Q: What are the two sequences?

A: The target is large ribosomal subunit protein bL12: MSVLDLHELVKTLEKKFGVSAAAVAAAPAAGAGVGEAAEEKSLFTVELSSAGEQKIAIIKVVKEILGLGLKEAKDLVDAAPSVIKKDVKKEEAEELKKKIETAGGKVTLK

The starting binder is a nanobody: QVQLQESGGGLVQAGGSLRLSCAASGSISSDNTMGWYRQAPGKEREFVATISSDGDTKYADSVKGRFTISRDNAKNTVYLQMNSLKPEDTAVYYCAVKLLIPYRGGYEYAYWGQGTQVTVSS

Predicted starting complex, target first:
Amino acid sequence: MSVLDLHELVKTLEKKFGVSAAAVAAAPAAGAGVGEAAEEKSLFTVELSSAGEQKIAIIKVVKEILGLGLKEAKDLVDAAPSVIKKDVKKEEAEELKKKIETAGGKVTLK
Amino acid sequence: QVQLQESGGGLVQAGGSLRLSCAASGSISSDNTMGWYRQAPGKEREFVATISSDGDTKYADSVKGRFTISRDNAKNTVYLQMNSLKPEDTAVYYCAVKLLIPYRGGYEYAYWGQGTQVTVSS
């Protein structure tokens, strides 16, 4: 075990926002804390964090995005925070985020 | 496909406790998230607490420290222990189970119970 300072543990708690605590300590990952923080994720999970006051508009957008029936879209929105799409490329994730936010919702990209 | 049955609601005085239960039956993948939501008259349904099949929990700020969510994975049953109840906790409490649907990019689909009334008198 190379030098592992206490501050790295605190930063792990703070970066829970972007990464669950899935420690991938594969043998080649000795350079932790420098390169990984700089690398962009290639795939994102789009989560509806809140429908806000514009719930009907959000339901319509989600229905259109996913091709769902009205009941299924409403059920997804009512259960926010809910995953809308998993493992999408950054460009699509940003497009979905923009559509939902334009309608008044809140989105978290993970 | 999936059916949810809540129980344990009722009338309780402020400061009291209730324990809600919700059993899920049907075609339920082992990797799921169960939770509780509530809706007071004239208000939007709001998030209360969730627990993943791995045991990870989330709580709304308004209930942290007073409510505890737990689950029995073998029975697909989720529980909500509600302590130090306040009149503002009065609502219909809905159970939900969220399954990851693997097509159209993988989205969470929620199944809902019919709800159980919790009334906290002052």

Q: Where do they meet?

A: The site spans the target's helical residues L66, E72, D75, L76, D78 and A79, loop residues G67, L68, A80 and P81, and strand residues E47, S82 to K86, and K110. The binder mainly uses CDR3, its third binding loop, helped by framework residues Y37, F47 and W112. Numbering is sequential along each chain, with no antibody scheme. All structures and outcomes here are computed, not measured.

Q: What happens with G106D and Y107L in CDR3? G106 shares a backbone hydrogen bond with the target's K86, and Y107 lies against its L66, L68, L76 and I84.

A: This variant is a much poorer predicted binder than the start, and it cannot be placed reliably on the target. Losing glycine's flexibility or tyrosine's broad hydrophobic contact could be responsible, but the mutations are not separated.

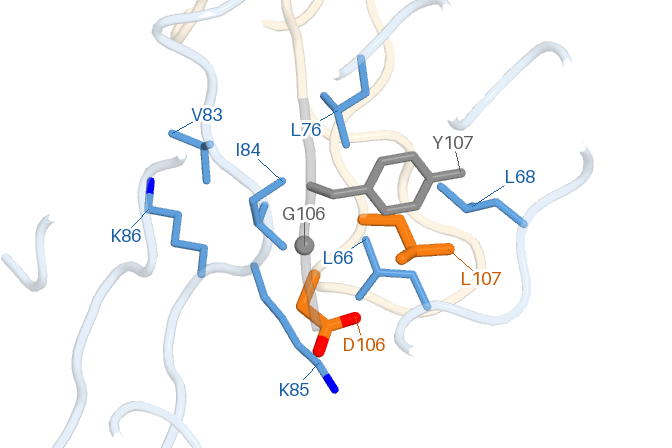
Y107L and G106D near the target's L66, L76, I84 and K86, with old side chains gray, new ones orange and target residues blue. In every panel, a dashed line is a polar contact in that particular model; the description keeps to bonds found in a majority of the models.

Q: What about G106E, at that same backbone link, with A110D? The binder's A110 only grazes the target's D75 and A79.

A: Together they give a much poorer predicted binder, with no dependable pose. An aspartate near the target's D75 may be repelled, though G106E could also contribute.

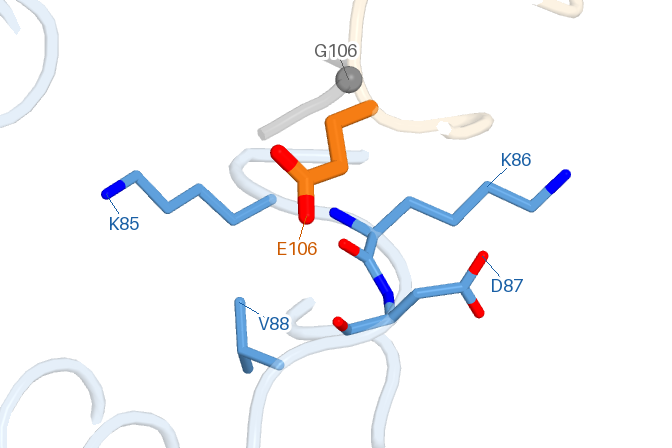
G106E near the target's K85, K86 and D87, with the variant laid onto the starting pose.

Q: The binder's E108 rests on the target's V83 and hydrogen-bonds to its backbone. How does E108I fare?

A: It is a poorer predicted binder than the start. Isoleucine cannot make side-chain hydrogen bonds, which may matter in this version of the loop, but the pose is too uncertain to tell.

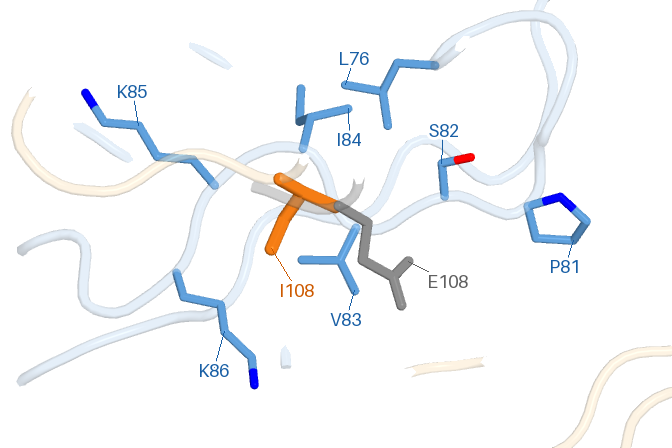
E108I beside the target's L76, V83 and I84.

Q: The binder's R104 hydrogen-bonds to the backbone of the target's L66 and G67. What if R104Q is combined with A110Y, at the light contact with D75 and A79?

A: The result is a much poorer predicted binder with no settled placement. Glutamine may fall short of arginine's partners, or tyrosine may crowd the helix.

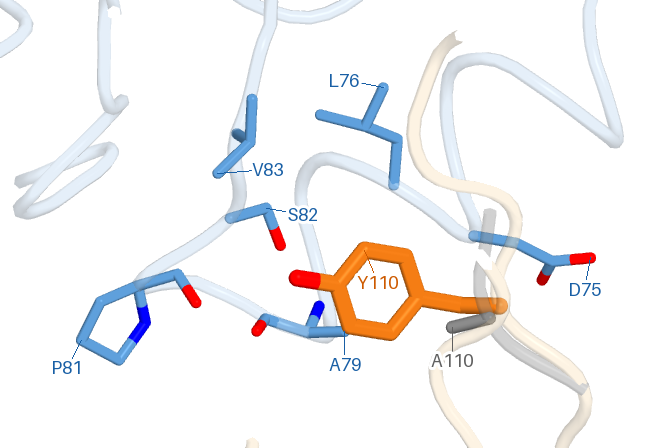
A110Y near the target's D75, L76 and A79, with the variant laid onto the starting pose.

Q: And Y107V alone, replacing the ring that touches the target's L66, L68, L76 and I84?

A: That makes a poorer predicted binder, and its position on the target is uncertain. Valine covers less hydrophobic surface, and presumably nothing in this variant compensates.

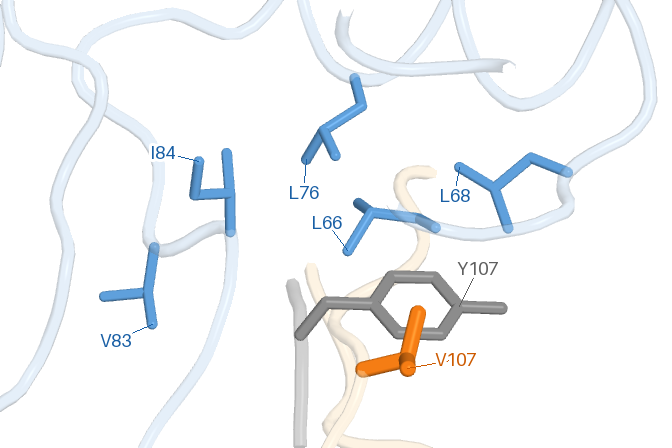
Y107V facing the target's L66, L68, L76 and I84.

Q: The binder's K98 touches the target's A79 and hydrogen-bonds to the backbone of A79 and P81. What does K98G do alongside E108L, at the V83 contact?

A: The pair yields a much poorer predicted binder, without a trustworthy pose. Both mutations remove side chains that bond to the target's backbone, so either could be costly.

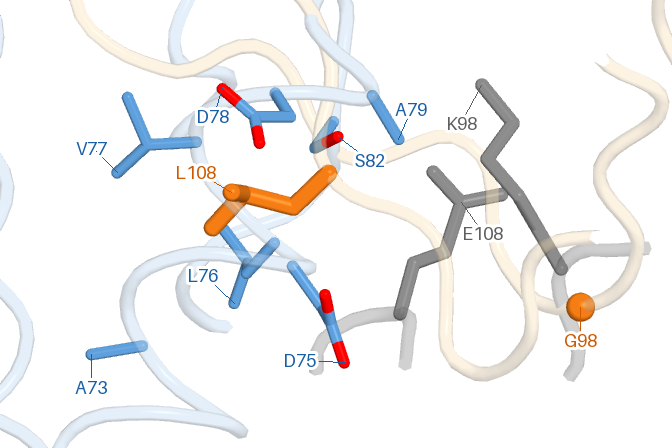
E108L and K98G near the target's L76, A79 and S82, with the variant laid onto the starting pose.

Q: Suppose R104Q, at the L66 and G67 bonds, comes with A110R, beside the target's D75?

A: This is a much poorer predicted binder, again with no reliable placement. Arginine might seem to suit D75, but it is far bulkier than alanine. Since R104Q always accompanies a large residue at 110, neither can be singled out.

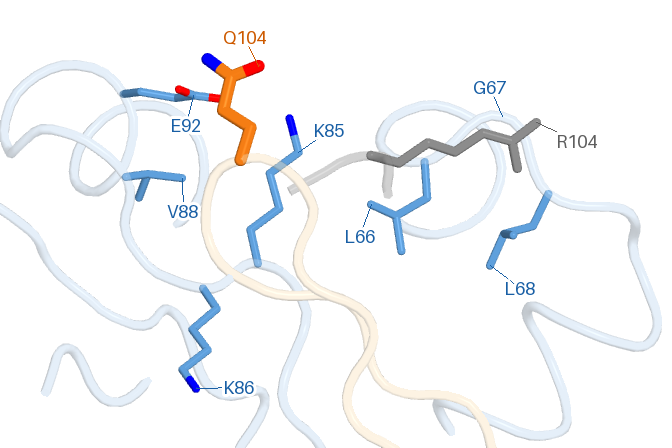
R104Q near the target's L66, G67 and L68, with the variant laid onto the starting pose.

Q: What about Y107V, on the hydrophobic patch, with Y109R? The binder's Y109 leans on the target's E72 and hydrogen-bonds to D75.

A: This variant is a better predicted binder and becomes the running best, carrying both mutations forward. V107 touches only L66, and R109 just brushes E72. Elsewhere, the binder's A110 settles against D75 and its W112 bonds to D75's backbone, while R104 loses its bond to L66.

Y107V alone gives a poorer predicted binder, so Y109R appears to make the difference, by itself or in partnership. A positive charge near the acidic E72 and D75 may help, as may a resettling of the loop.

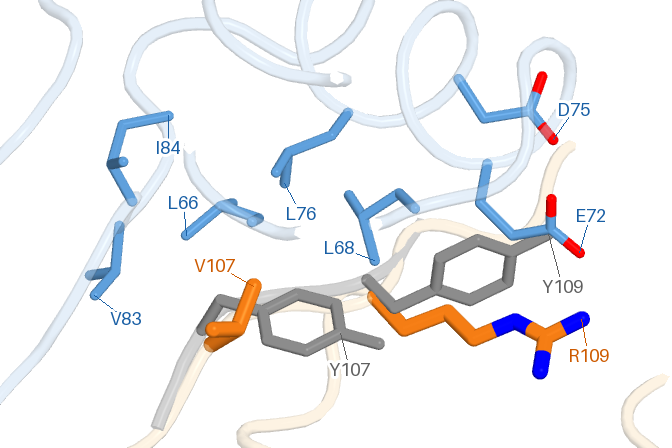
Y107V and Y109R near the target's L66, E72 and D75.

Q: With R109 so lightly touching the target's E72, what does R109N do?

A: It gives a poorer predicted binder than the running best. Asparagine keeps no lasting contact, suggesting that arginine's reach or charge matters even without a close fit.

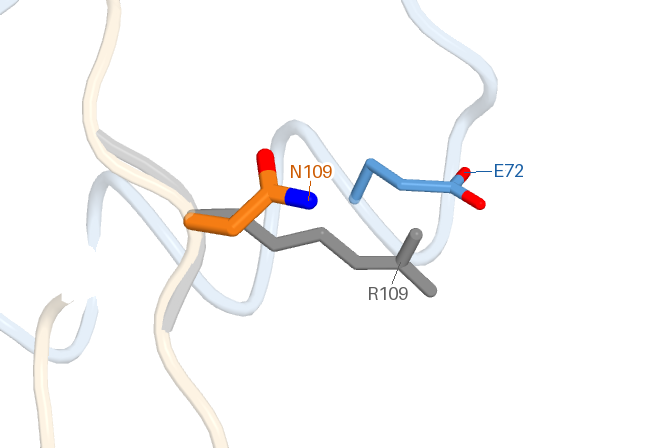
R109N near the target's E72.

Q: The binder's Y103 has no regular contact, while G106 still pairs with the backbone of the target's K86. How do Y103E and G106V fare?

A: They make a poorer predicted binder. E103 stays free of the target, and V106 keeps the backbone bond and also rests against K86. However, the binder's E108 loses its backbone-to-backbone bond with V83. The loop may shift, though which mutation would move it is unclear.

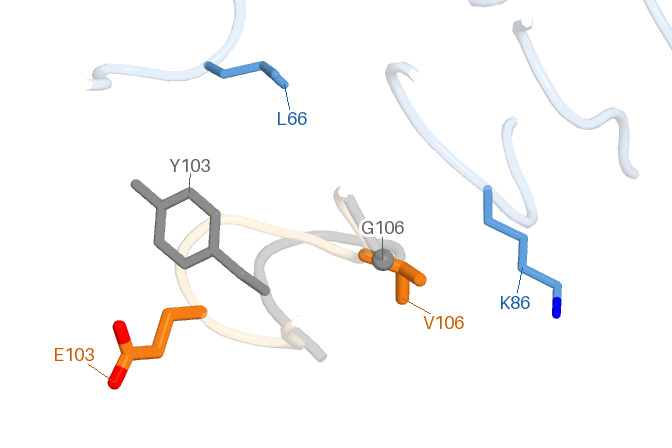
G106V and Y103E with the target's L66 and K86.

Q: In CDR2, the binder's K58 forms a salt bridge with the target's E47 and sits near the like charge of its K110. What comes of K58A?

A: A poorer predicted binder results. Alanine makes no persistent contact, so the lost salt bridge probably outweighs any relief from repulsion.

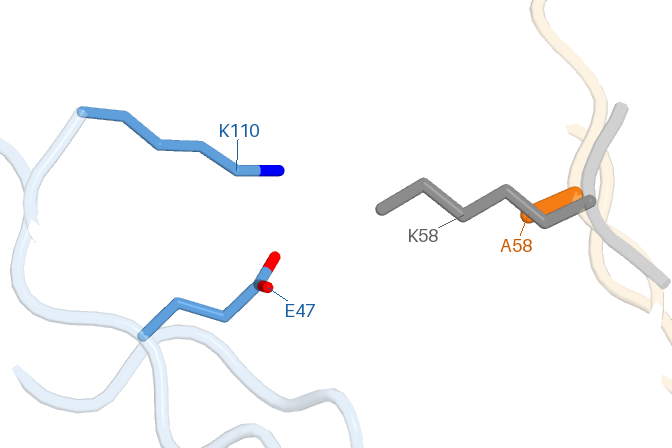
K58A near the target's E47 and K110.

Q: And K58Y, putting a ring in place of that bridge to E47?

A: It too is a poorer predicted binder than the running best. Tyrosine finds no steady partner, which suggests that bulk cannot replace positive charge here.

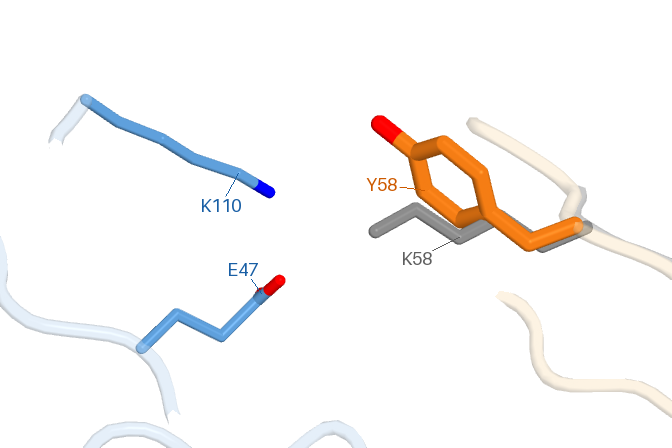
K58Y near the target's E47 and K110.

Q: What does G106I do at the backbone link to the target's K86?

A: It is about as good a predicted binder as the running best, which stays in place. I106 keeps the bond and lies against K86, while the binder's Y103 now touches L68 and bonds to G67's backbone. Glycine is evidently not essential, but the added contacts bring no clear gain.

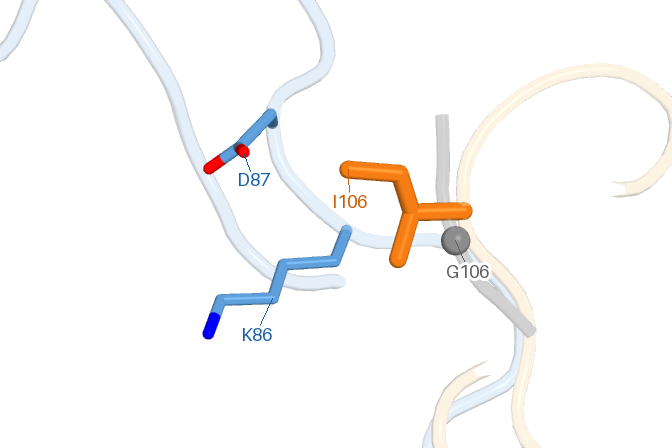
G106I beside the target's K86 and D87.

Q: What if G106I, at the K86 link, is joined by R109Y, replacing the arginine that brushes the target's E72?

A: That variant is a much poorer predicted binder, and its pose is unreliable. Because G106I alone changes little, suspicion falls on R109Y or the combination. It restores the V107 and Y109 pairing that also fares poorly when Y107V is made alone.

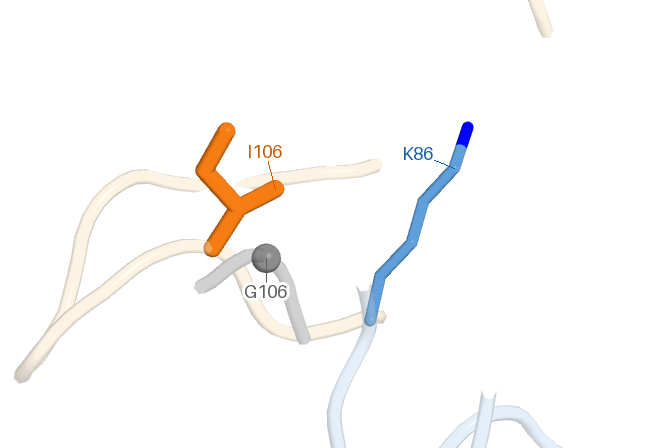
G106I beside the target's K86, with the variant laid onto the running best's pose.

Q: How about E108H with R109H? E108 touches the target's S82 and V83 and bonds to V83's backbone, while R109 skims E72.

A: The pair is a poorer predicted binder. H108 contacts V83 and K86 without those hydrogen bonds, and H109 rests on E72. The binder's D31 gains a salt bridge with K86, its K98 touches S82, and its A110 touches L76. These gains seem not to repay the lost bonds or the lost charge, since histidine is mostly neutral.

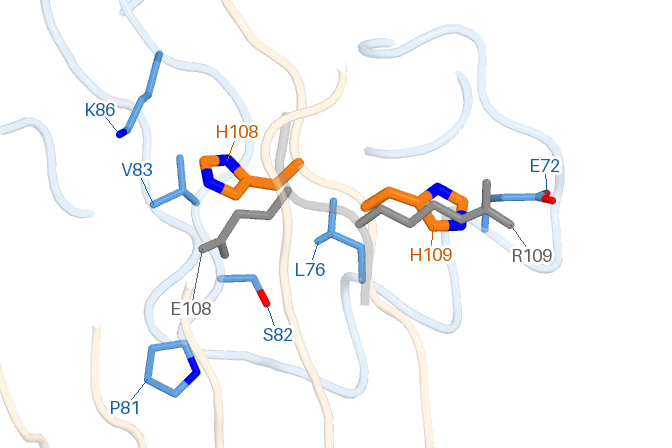
E108H and R109H near the target's E72, V83 and K86.

Q: What happens with K58R, where lysine bridges to the target's E47 near K110?

A: The variant is a better predicted binder, so R58 joins the running best. Arginine keeps the salt bridge, remains near K110 and adds contact with P81. Its longer, flat-ended side chain plausibly supplies packing along with the charge that alanine and tyrosine lack.

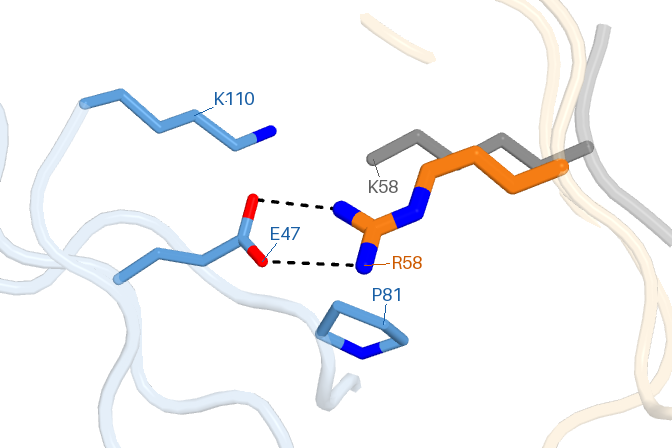
K58R with the target's E47, P81 and K110.

Q: E108 still rests on the target's V83 and bonds to its backbone. What does E108I do in this background?

A: Here it makes a much better predicted binder and becomes the running best. I108 nestles against L76, V83 and I84, and its backbone pairs with I84 instead of V83. The binder's D31 bridges to K86, K98 touches S82, and R104 regains its bond to L66. The binder gives up E44's salt bridge with K55 and G105's backbone bond with K86.

The same mutation makes the starting design a poorer predicted binder, so context matters. One inference is that the smaller V107 and the change at 109 let isoleucine reach hydrophobic surface that Y107 once covered, though R58 also differs.

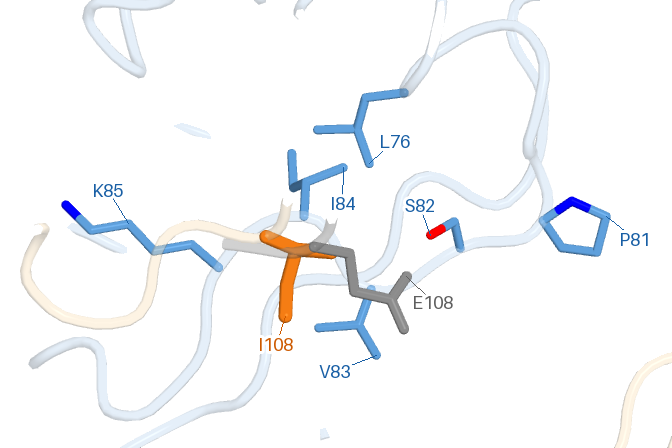
E108I against the target's L76, V83 and I84.

Q: And Y103L, where the binder's tyrosine has no lasting target contact?

A: As a predicted binder it is essentially unchanged, and the mutation is not kept. Leucine also stays clear of the target, which probably explains the indifference.

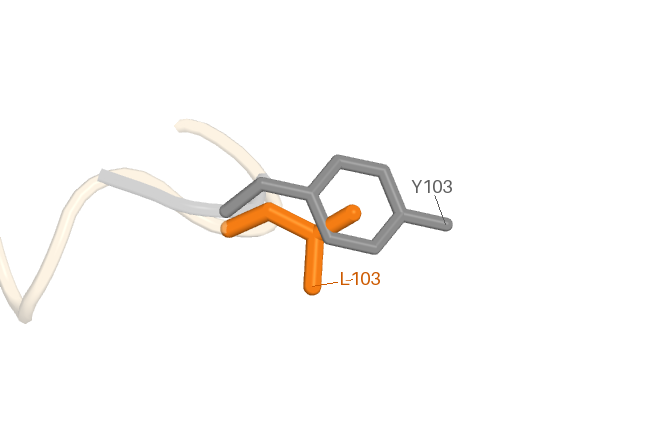
Y103L, with no target residue close enough to be drawn.

Q: Which design comes out best overall?

A: The one carrying K58R, Y107V, E108I and Y109R. It is a much better predicted binder than the start, with a confidently modelled interface.

Its sequence is: QVQLQESGGGLVQAGGSLRLSCAASGSISSDNTMGWYRQAPGKEREFVATISSDGDTRYADSVKGRFTISRDNAKNTVYLQMNSLKPEDTAVYYCAVKLLIPYRGGVIRAYWGQGTQVTVSS

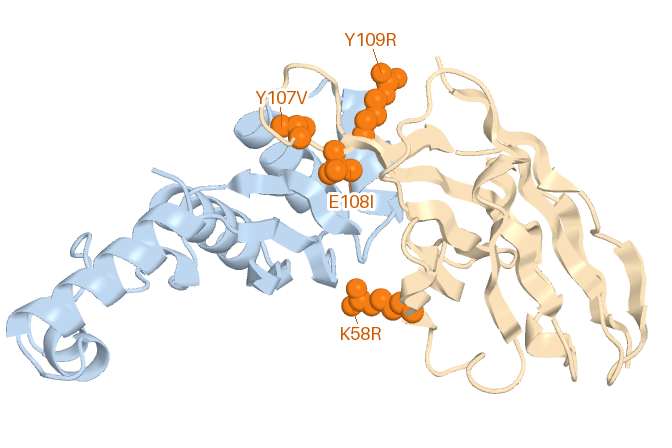
The whole final complex, with the target pale blue, the binder pale orange and side chains that differ from the start as orange spheres.

Q: What does this target want from a binder?

A: The predictions favor a CDR3 that pairs with the backbone of the target's I84 and K86 and covers the adjacent hydrophobic patch. That means isoleucine at binder position 108 against L76, V83 and I84, with valine at 107 against L66 and K85. Both are favored only in a background with R109, which in the final model forms a salt bridge with the target's E72. Position 58 favors a positive charge for the target's E47, preferably an arginine that also reaches P81.

The final model also keeps the binder's K98 and R104 bonded to the target's backbone, and a small A110 against L76, although none is varied alone. The binder's D31 pairs with K86, its Y37 and W112 lie on the helix around A79, and its F47 covers P81. Position 103 tolerates leucine, and 106 tolerates isoleucine.

The predictions disfavor removing the positive charge at 58 or 109, and pairing V107 with Y109. Acidic residues at 106 and bulky or charged ones at 110 warrant caution, though they appear only in double mutants. Above all, the predictions favor judging positions 107 to 109 together, because a side chain's value there depends on the rest of the design.